# Side-chain swaps in a nanobody directed at an HPt domain-containing protein

Target, an HPt domain-containing protein from Pirellulales: MTTTQFDALAKVINVDDLMSRCMGNLDFVERILTIFQSRCEADVVELEEAIQCADLPRVQRIAHRLKGACANAGATNLSQRANELWSAANKEFTDLLAARFVQFRQEWNDCTAILTNDASQSSLPAMAATP

Starting nanobody, numbered sequentially along the chain: EVQLAESGGGLVEPGGSLRLSCAASGRTFSDYYMGWGRQAPGKQRELVATILKSGRTGYVDSVKGRFTISRDNAKNTVYLQMNSLKPEDTAVYYCNAIRVTRSGRFEQSWGQGTQVTVSS

Predicted complex (target, then binder):
Amino acid sequence: MTTTQFDALAKVINVDDLMSRCMGNLDFVERILTIFQSRCEADVVELEEAIQCADLPRVQRIAHRLKGACANAGATNLSQRANELWSAANKEFTDLLAARFVQFRQEWNDCTAILTNDASQSSLPAMAATP
Amino acid sequence: EVQLAESGGGLVEPGGSLRLSCAASGRTFSDYYMGWGRQAPGKQRELVATILKSGRTGYVDSVKGRFTISRDNAKNTVYLQMNSLKPEDTAVYYCNAIRVTRSGRFEQSWGQGTQVTVSS
Repeated sequence: MTTTQFDALAKVINVDDLMSRCMGNLDFVERILTIFQSRCEADVVELEEAIQCADLPRVQRIAHRLKGACANAGATNLSQRANELWSAANKEFTDLLAARFVQFRQEWNDCTAILTNDASQSSLPAMAATP
Repeated sequence: EVQLAESGGGLVEPGGSLRLSCAASGRTFSDYYMGWGRQAPGKQRELVATILKSGRTGYVDSVKGRFTISRDNAKNTVYLQMNSLKPEDTAVYYCNAIRVTRSGRFEQSWGQGTQVTVSS
């Protein structure tokens, strides 16, 4: 029997905050998490492209959008990583952007693996797990 | 798996009050988000009141100000105080429990229900 006090989801999402905002409605919670995953996946792809092109204004816009989306979903660590990307782009610290993105991408992958409960492939977020 | 047993339903006149209880067994009660739903004849079940593990509560507009949810973690029990009851409150009331498993999935359980009838 594990002695850990932390559920896997709680490591990446503030579940109490989500449940409170959804008034305990599990269907709404799952909808928010599904939208979060799909919206941020697109943003992560766009962010990588912007970093490769050294398009700092675009990096700033995408990172700020990711910071907000992550905060809204309760993904506090990811929101902080996005803020670090925003700050590095704002200060024109281009040497930091790639390193910060690698860190963001790794934490994003950990979060999505927990949300999809699939370490080997992506599937629809199924917190209720009913097709 | 948590097992939920509701009690306290009955027949009451409009304007009256009832207090529902839900006893939980089988799992650590403090790990659960608790709530009450209801299902009127011919209608879908609707969640009407919730209480988080922290004690924070939520209500749908139709019962706000009239219903109060509370929990007693020492007794593994959740309550619904229903005041100023209306005929529209007539339904089977179900206790609801939600927890997050260690793998990050939500598990939801419902009790068997208790009938509340507000008639006049």

Binding was never measured; all structures and outcomes described here were computational predictions.

## 1. Tyr33Leu

For Tyr33Leu, the predicted call was worse binding than the starting nanobody. In CDR1, Tyr33 had rested against the target's Val15, Asp16 and Met19 and hydrogen-bonded to Asp16. Leucine lacks both the ring and the hydroxyl, which may have mattered in this pose, but the variant could not be placed reliably.

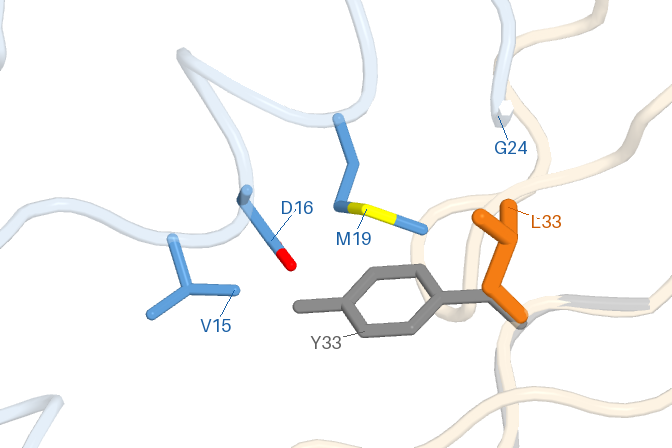
Tyr33Leu overlaid on the parent pose near target Val15, Asp16 and Met19, with the old side chain gray, the new one orange and target residues blue. Only one of the repeated predictions is pictured each time, with dashes for its possible hydrogen bonds; a bond that most other predictions lack is treated as absent in the text.

## 2. Lys53Tyr

According to the model, Lys53Tyr likely diminished binding. Lys53, in CDR2, had only grazed the target's Asp16. A positive charge near that acid may have helped, but with no dependable pose for the variant, the contacts left the loss unexplained.

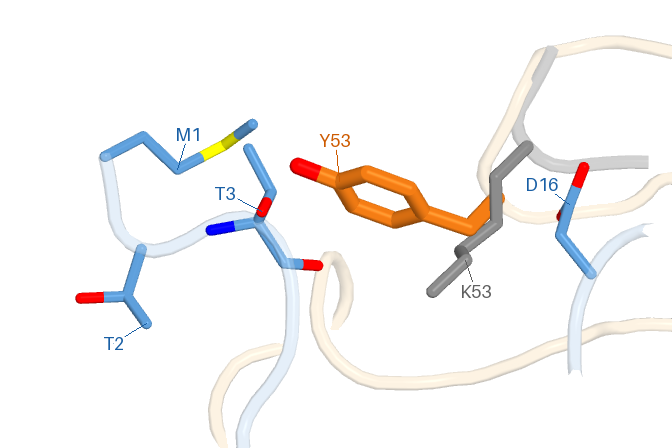
Lys53Tyr with target Met1, Thr2, Thr3 and Asp16.

## 3. Tyr33Ile

Set against the parent sequence, the Tyr33Ile variant was predicted to be the inferior binder. Its pose was uncertain. Like leucine, isoleucine could not retain the side-chain hydrogen bond to the target's Asp16, suggesting that the starting arrangement relied on tyrosine here.

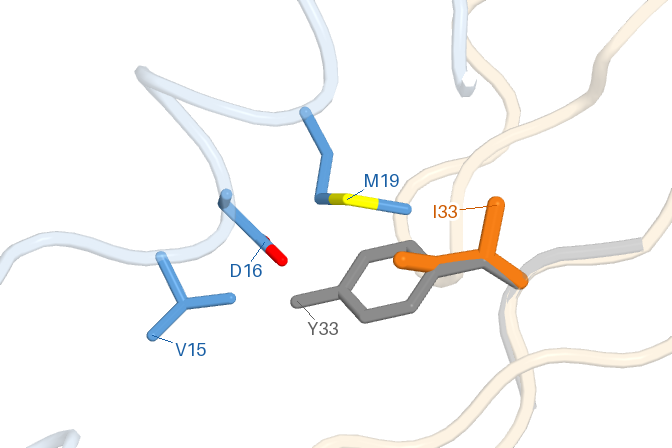
Tyr33Ile overlaid on the parent pose near target Val15, Asp16 and Met19.

## 4. Ser54Asn

Edited by Ser54Asn, the binder was expected to hold the target about as strongly as before. Neither polar residue made a persistent target contact from this CDR2 position. The starting nanobody remained the parent sequence.

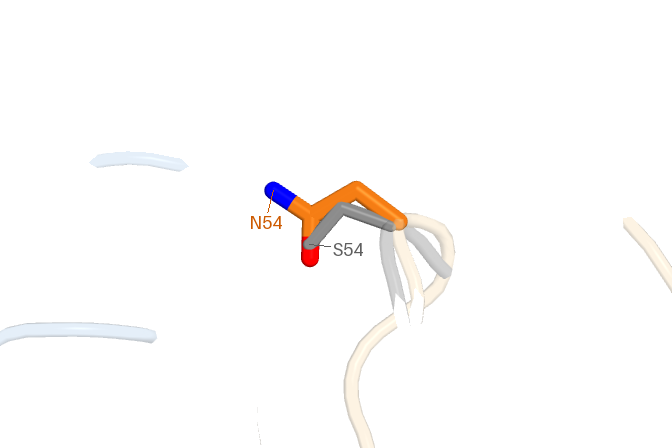
Ser54Asn, with no target residue close enough to be drawn.

## 5. Gly58Leu + Val100Gly + Ser103Gly

With Gly58Leu + Val100Gly + Ser103Gly, the binder was expected to bind more tightly, and this variant became the parent sequence. In CDR2, Gly58 had scarcely reached the target's Met23, whereas leucine lay against both Ser20 and Met23. In CDR3, Val100 had packed against the target's Leu9; glycine only brushed Gln5 and Leu9. Ser103 had skimmed the target's Ala8, Ile114 and Asn117, while Gly103 formed a main-chain hydrogen bond with the backbone of Ile114.

The pose also shifted. The binder's Ser54 gained backbone and side-chain hydrogen bonds to Asp16, and its Arg99 met Phe6. Meanwhile, Tyr33 and Ile98 lost their packing with the target's Met19, as did Thr50 with Met23. Added nonpolar surface and a more flexible CDR3 may both have contributed, but this variant could not separate their effects.

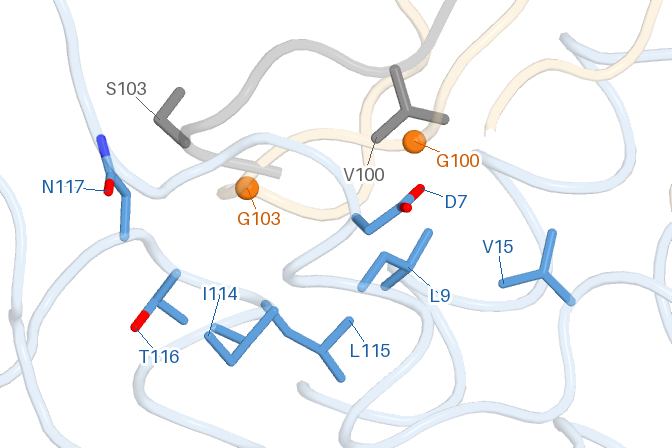
Val100Gly + Ser103Gly with target Asp7, Leu9, Ile114 and Asn117.

## 6. Thr101Leu

Carrying Thr101Leu, the binder formed a predicted interaction that roughly matched that of the parent sequence, and the swap was not kept. Thr101, in CDR3, lightly touched the target's Leu9, and leucine made only glancing contact with Phe6 and Leu9. The extra hydrophobic surface apparently found little to cover.

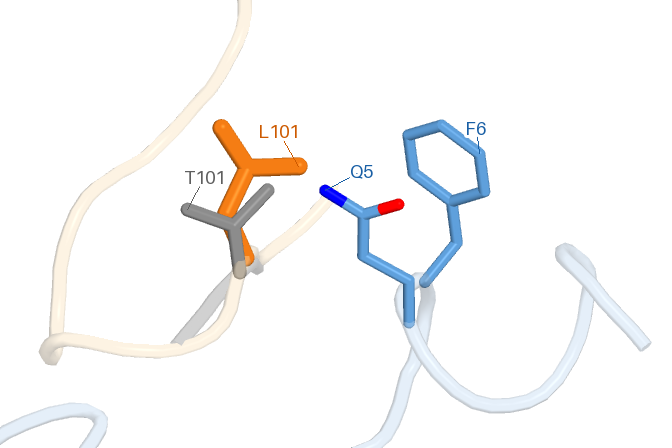
Thr101Leu with target Gln5 and Phe6.

## 7. Tyr33Ile

For Tyr33Ile on the current parent sequence, the predicted call was better binding, and the swap was carried forward. Tyr33 had contacted the target's Val15 and Asp16, hydrogen-bonding to the latter's side chain and backbone. Isoleucine instead packed against Met19, a suitable nonpolar partner, and the binder's Lys53 gained a backbone hydrogen bond to Asp16.

The same swap had been unfavorable in variant 3. Plausibly, once Ser54 also engaged Asp16, the tyrosine hydroxyl became dispensable.

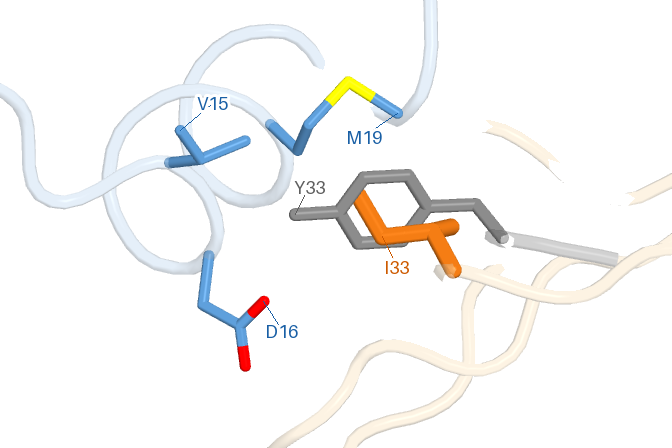
Tyr33Ile with target Val15, Asp16 and Met19.

## 8. Leu58Val

The model indicated that Leu58Val likely diminished binding severely. Leu58 had covered the target's Ser20 and Met23, and no reliable pose emerged with valine. Although also hydrophobic, valine is shorter and branches nearer the backbone, so it may have failed to reach this patch.

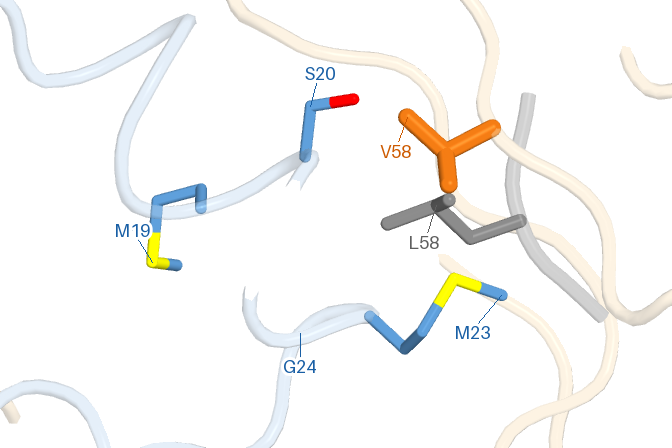
Leu58Val with target Met19, Ser20, Met23 and Gly24.

## 9. Arg56Pro

Compared with the parent sequence, the Arg56Pro variant was far inferior in predicted binding. Arg56, in CDR2, had lain against the target's Ser20 and hydrogen-bonded to it. Proline cannot donate that bond and also constrains the backbone; either could explain the loss, as the variant's placement was unresolved.

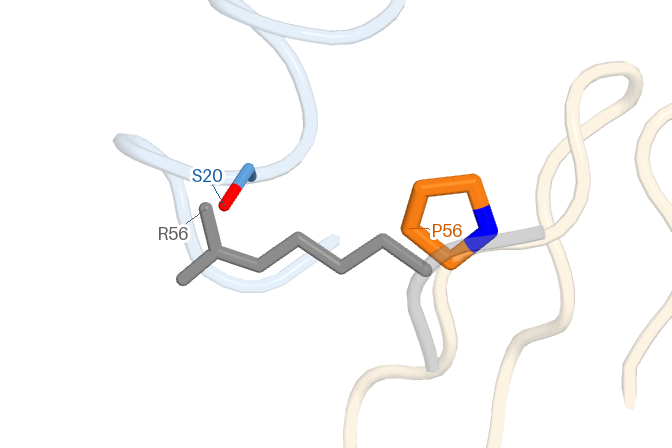
Arg56Pro with target Ser20.

## 10. Leu52Trp

Edited by Leu52Trp, the binder was expected to bind much less strongly. Leu52, in CDR2, had fitted against Asp16 and Ser20 on a target helix. The variant had no trustworthy pose, but the bulky indole probably exceeded the available room.

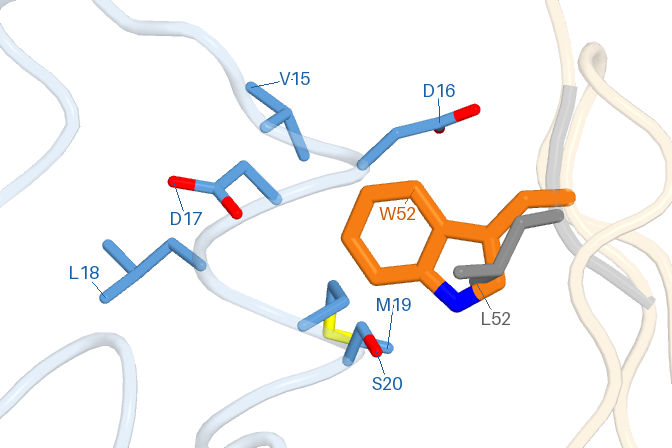
Leu52Trp overlaid on the parent pose near target Asp16, Met19 and Ser20.

## 11. Asp31Ser + Gly100Ala + Gly104Pro

With Asp31Ser + Gly100Ala + Gly104Pro, much looser binding was expected. All three original residues had made only light contact: Asp31 in CDR1 with the target's Asp7, Gly100 with Asp7, Ala8 and Leu9, and Gly104 with Leu9, Glu30, Leu33, Ile114 and Leu115. The variant's pose was uncertain. Replacing two glycines may have stiffened or crowded CDR3, though no swap could be blamed individually.

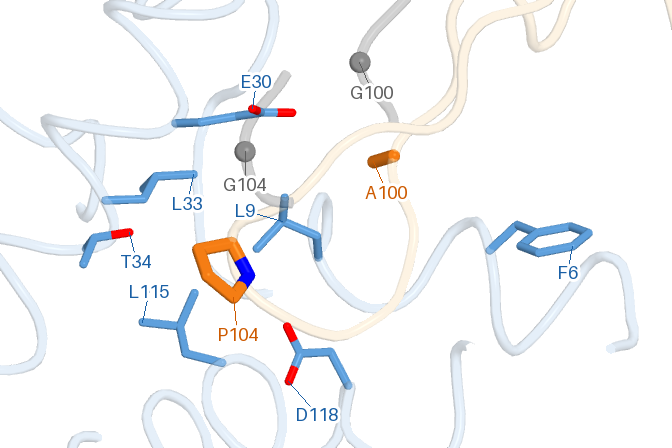
Gly100Ala + Gly104Pro with target Phe6, Leu9, Glu30, Leu33 and Leu115.

## 12. Gly100Lys

Carrying Gly100Lys, the binder formed a far weaker predicted interaction than the parent sequence and could not be positioned with confidence. Gly100 had run alongside the target's Asp7, Ala8 and Leu9. Valine had occupied this position in the starting pose, but the shifted loop may have left too little space for a long, charged side chain.

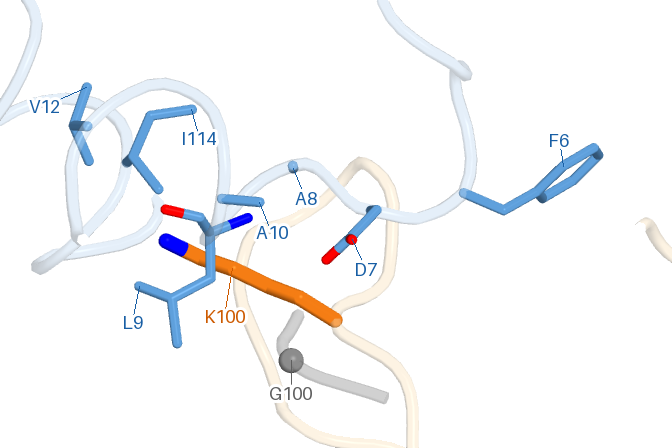
Gly100Lys overlaid on the parent pose near target Asp7, Ala8 and Leu9.

## 13. Lys53Ala + Leu58Gly + Thr101Asn

For Lys53Ala + Leu58Gly + Thr101Asn, the predicted call was far worse binding. By now Lys53 formed a salt bridge with the target's Asp7, besides its backbone bond to Asp16. The swaps removed that charge and the leucine covering Ser20 and Met23, while altering a marginal contact with Leu9. No credible pose resulted, and their separate costs could not be read from this variant.

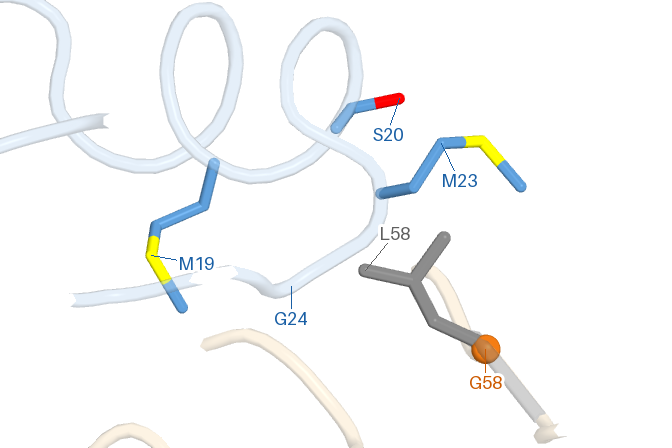
Leu58Gly overlaid on the parent pose near target Met19, Ser20 and Met23.

## 14. Arg102Val

By the model's account, Arg102Val likely weakened binding greatly. Arg102, in CDR3, had lain across the target's Ile114 and Asn117, whereas valine kept only Asn117. Arginine's long aliphatic stem probably supplied reach that valine lacked, although the lost contact may not explain so large a drop.

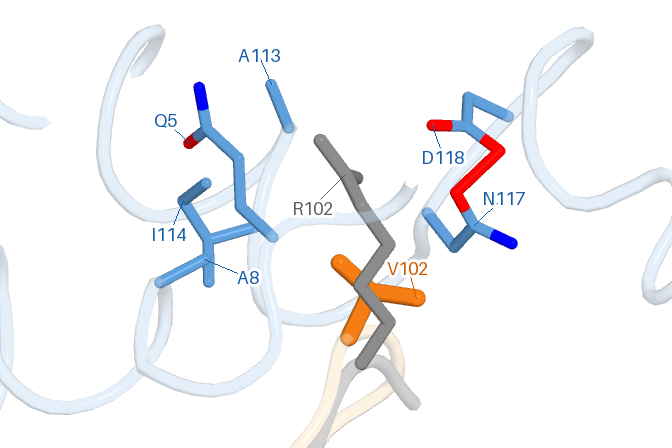
Arg102Val with target Ala8, Ile114 and Asn117.

## 15. Arg27Gly + Lys53Phe + Gly104Ser

Against the parent sequence, the Arg27Gly + Lys53Phe + Gly104Ser variant was predicted to be greatly inferior. Arg27, in CDR1, had leaned on the target's Phe6, Lys53 had paired with Asp7, and Gly104 had lain near Leu9, Leu33 and Leu115. Lost packing, lost charge or crowding by a polar group could each have contributed; the undetermined pose did not distinguish them.

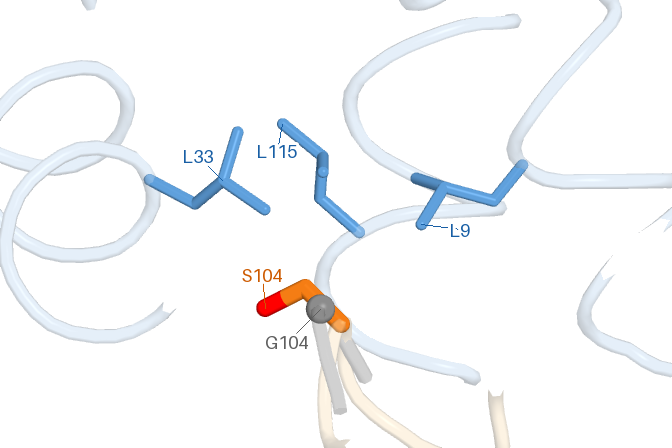
Gly104Ser with target Leu9, Leu33 and Leu115.

## 16. Leu58Gly

Edited by Leu58Gly alone, the binder was expected to bind far less strongly. The side chain covering the target's Ser20 and Met23 was gone, and no convincing pose remained. Together with the valine result, this suggested that the shifted interface depended on leucine, even though the starting nanobody had carried glycine here.

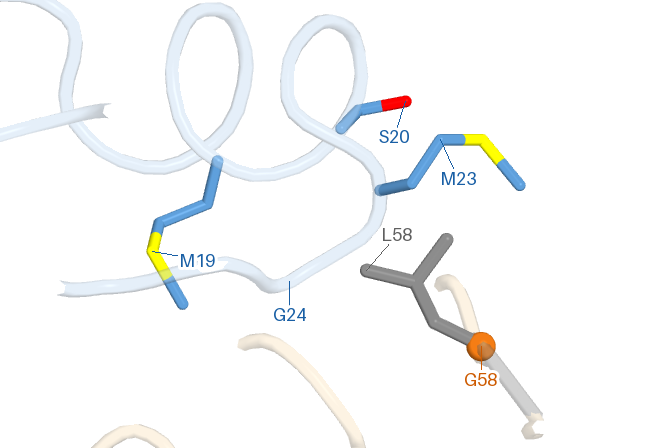
Leu58Gly overlaid on the parent pose near target Ser20, Met23 and Gly24.

## 17. Lys53Tyr

With Lys53Tyr, the binder was expected to bind much more tightly, and this variant became the parent sequence. Tyrosine exchanged the salt bridge to the target's Asp7 for a hydrogen bond, kept the backbone bond to Asp16, and packed against Asp7, Val15 and Asp16. The binder's Gly100 gained a backbone-to-backbone hydrogen bond with Ala8, while Arg56 lost its packing against Ser20.

This swap had been unfavorable in variant 2. The shifted pose had apparently brought Asp7 within reach, and removing Tyr33 may have freed space for a ring beside Val15 and Asp16.

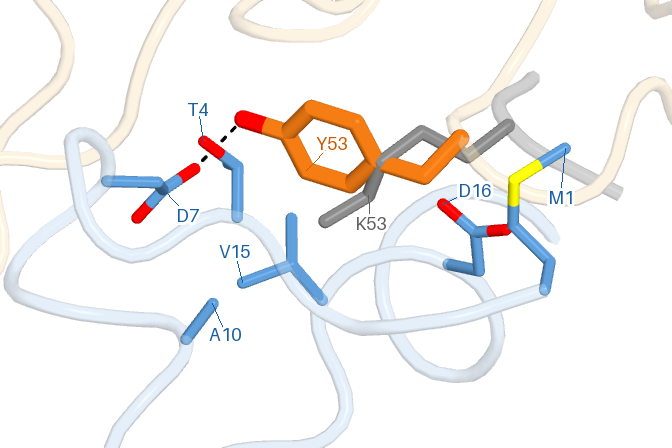
Lys53Tyr with target Asp7, Val15 and Asp16.

## 18. Ser54Asn + Leu58Gln + Gly103Leu

Carrying Ser54Asn + Leu58Gln + Gly103Leu, the binder formed a much weaker predicted interaction than the parent sequence, without a well-defined pose. Ser54, free of steady contacts in variant 4, now hydrogen-bonded to the target's Asp16. Leu58 covered Ser20 and Met23, and Gly103 bonded to the backbone of Ile114. Added bulk at 54 or 103, or polarity at 58, could have been responsible.

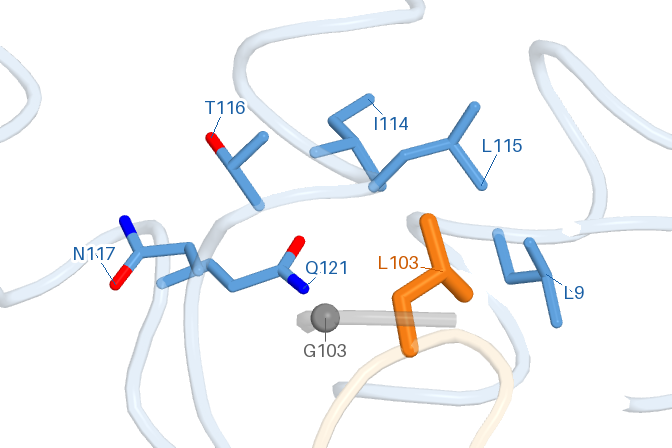
Gly103Leu with target Leu9, Ile114, Leu115 and Asn117.

## What the predictions favored

The best design was variant 17, carrying Tyr33Ile + Lys53Tyr + Gly58Leu + Val100Gly + Ser103Gly. Its interface was modelled with confidence, and its predicted binding far exceeded that of the starting nanobody.

Final sequence: EVQLAESGGGLVEPGGSLRLSCAASGRTFSDYIMGWGRQAPGKQRELVATILYSGRTLYVDSVKGRFTISRDNAKNTVYLQMNSLKPEDTAVYYCNAIRGTRGGRFEQSWGQGTQVTVSS

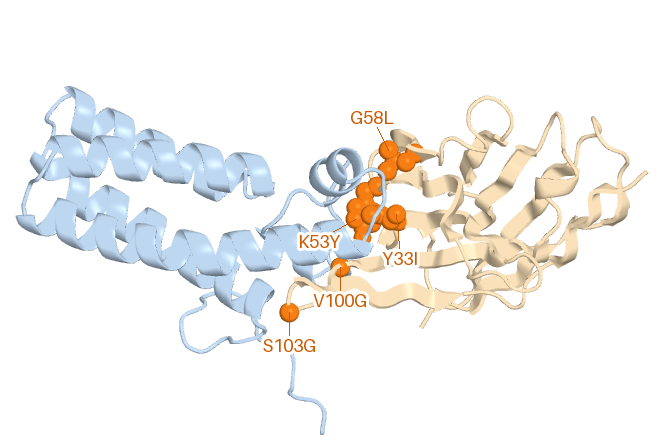
The final complex, with the target pale blue, the binder pale orange and side chains differing from the start as orange spheres.

Along the target's Val15 to Met23 stretch, the predictions favored fitted aliphatic side chains edged by hydrogen bonding. The binder's Ile33 and Leu52 met Met19, Leu58 covered Ser20 and Met23, Ser54 bonded to Asp16, and Arg56 bonded to Ser20. At position 53, a ring with a hydroxyl served both Val15 and Asp7.

In CDR3, the favored design used Gly100 and Gly103 for backbone bonds to the target's Ala8 and Ile114, and the long Arg102 to reach Ile114 and Asn117. Other contacts were modelled but never tested singly: Phe106 against the target's Leu9, Val15, Leu26 and Val29; Ile98 and Gln108 against Leu26; Arg105 paired with Glu30; and Arg27, Asp31, Tyr32 and Arg99 around Phe6.

The predictions disfavored shorter side chains at binder positions 58 and 102, tryptophan at 52, proline at 56 and lysine at 100. These preferences belonged to a particular pose: Ile33 and Tyr53 were each unfavorable in the starting nanobody and were favored only after the interface had shifted.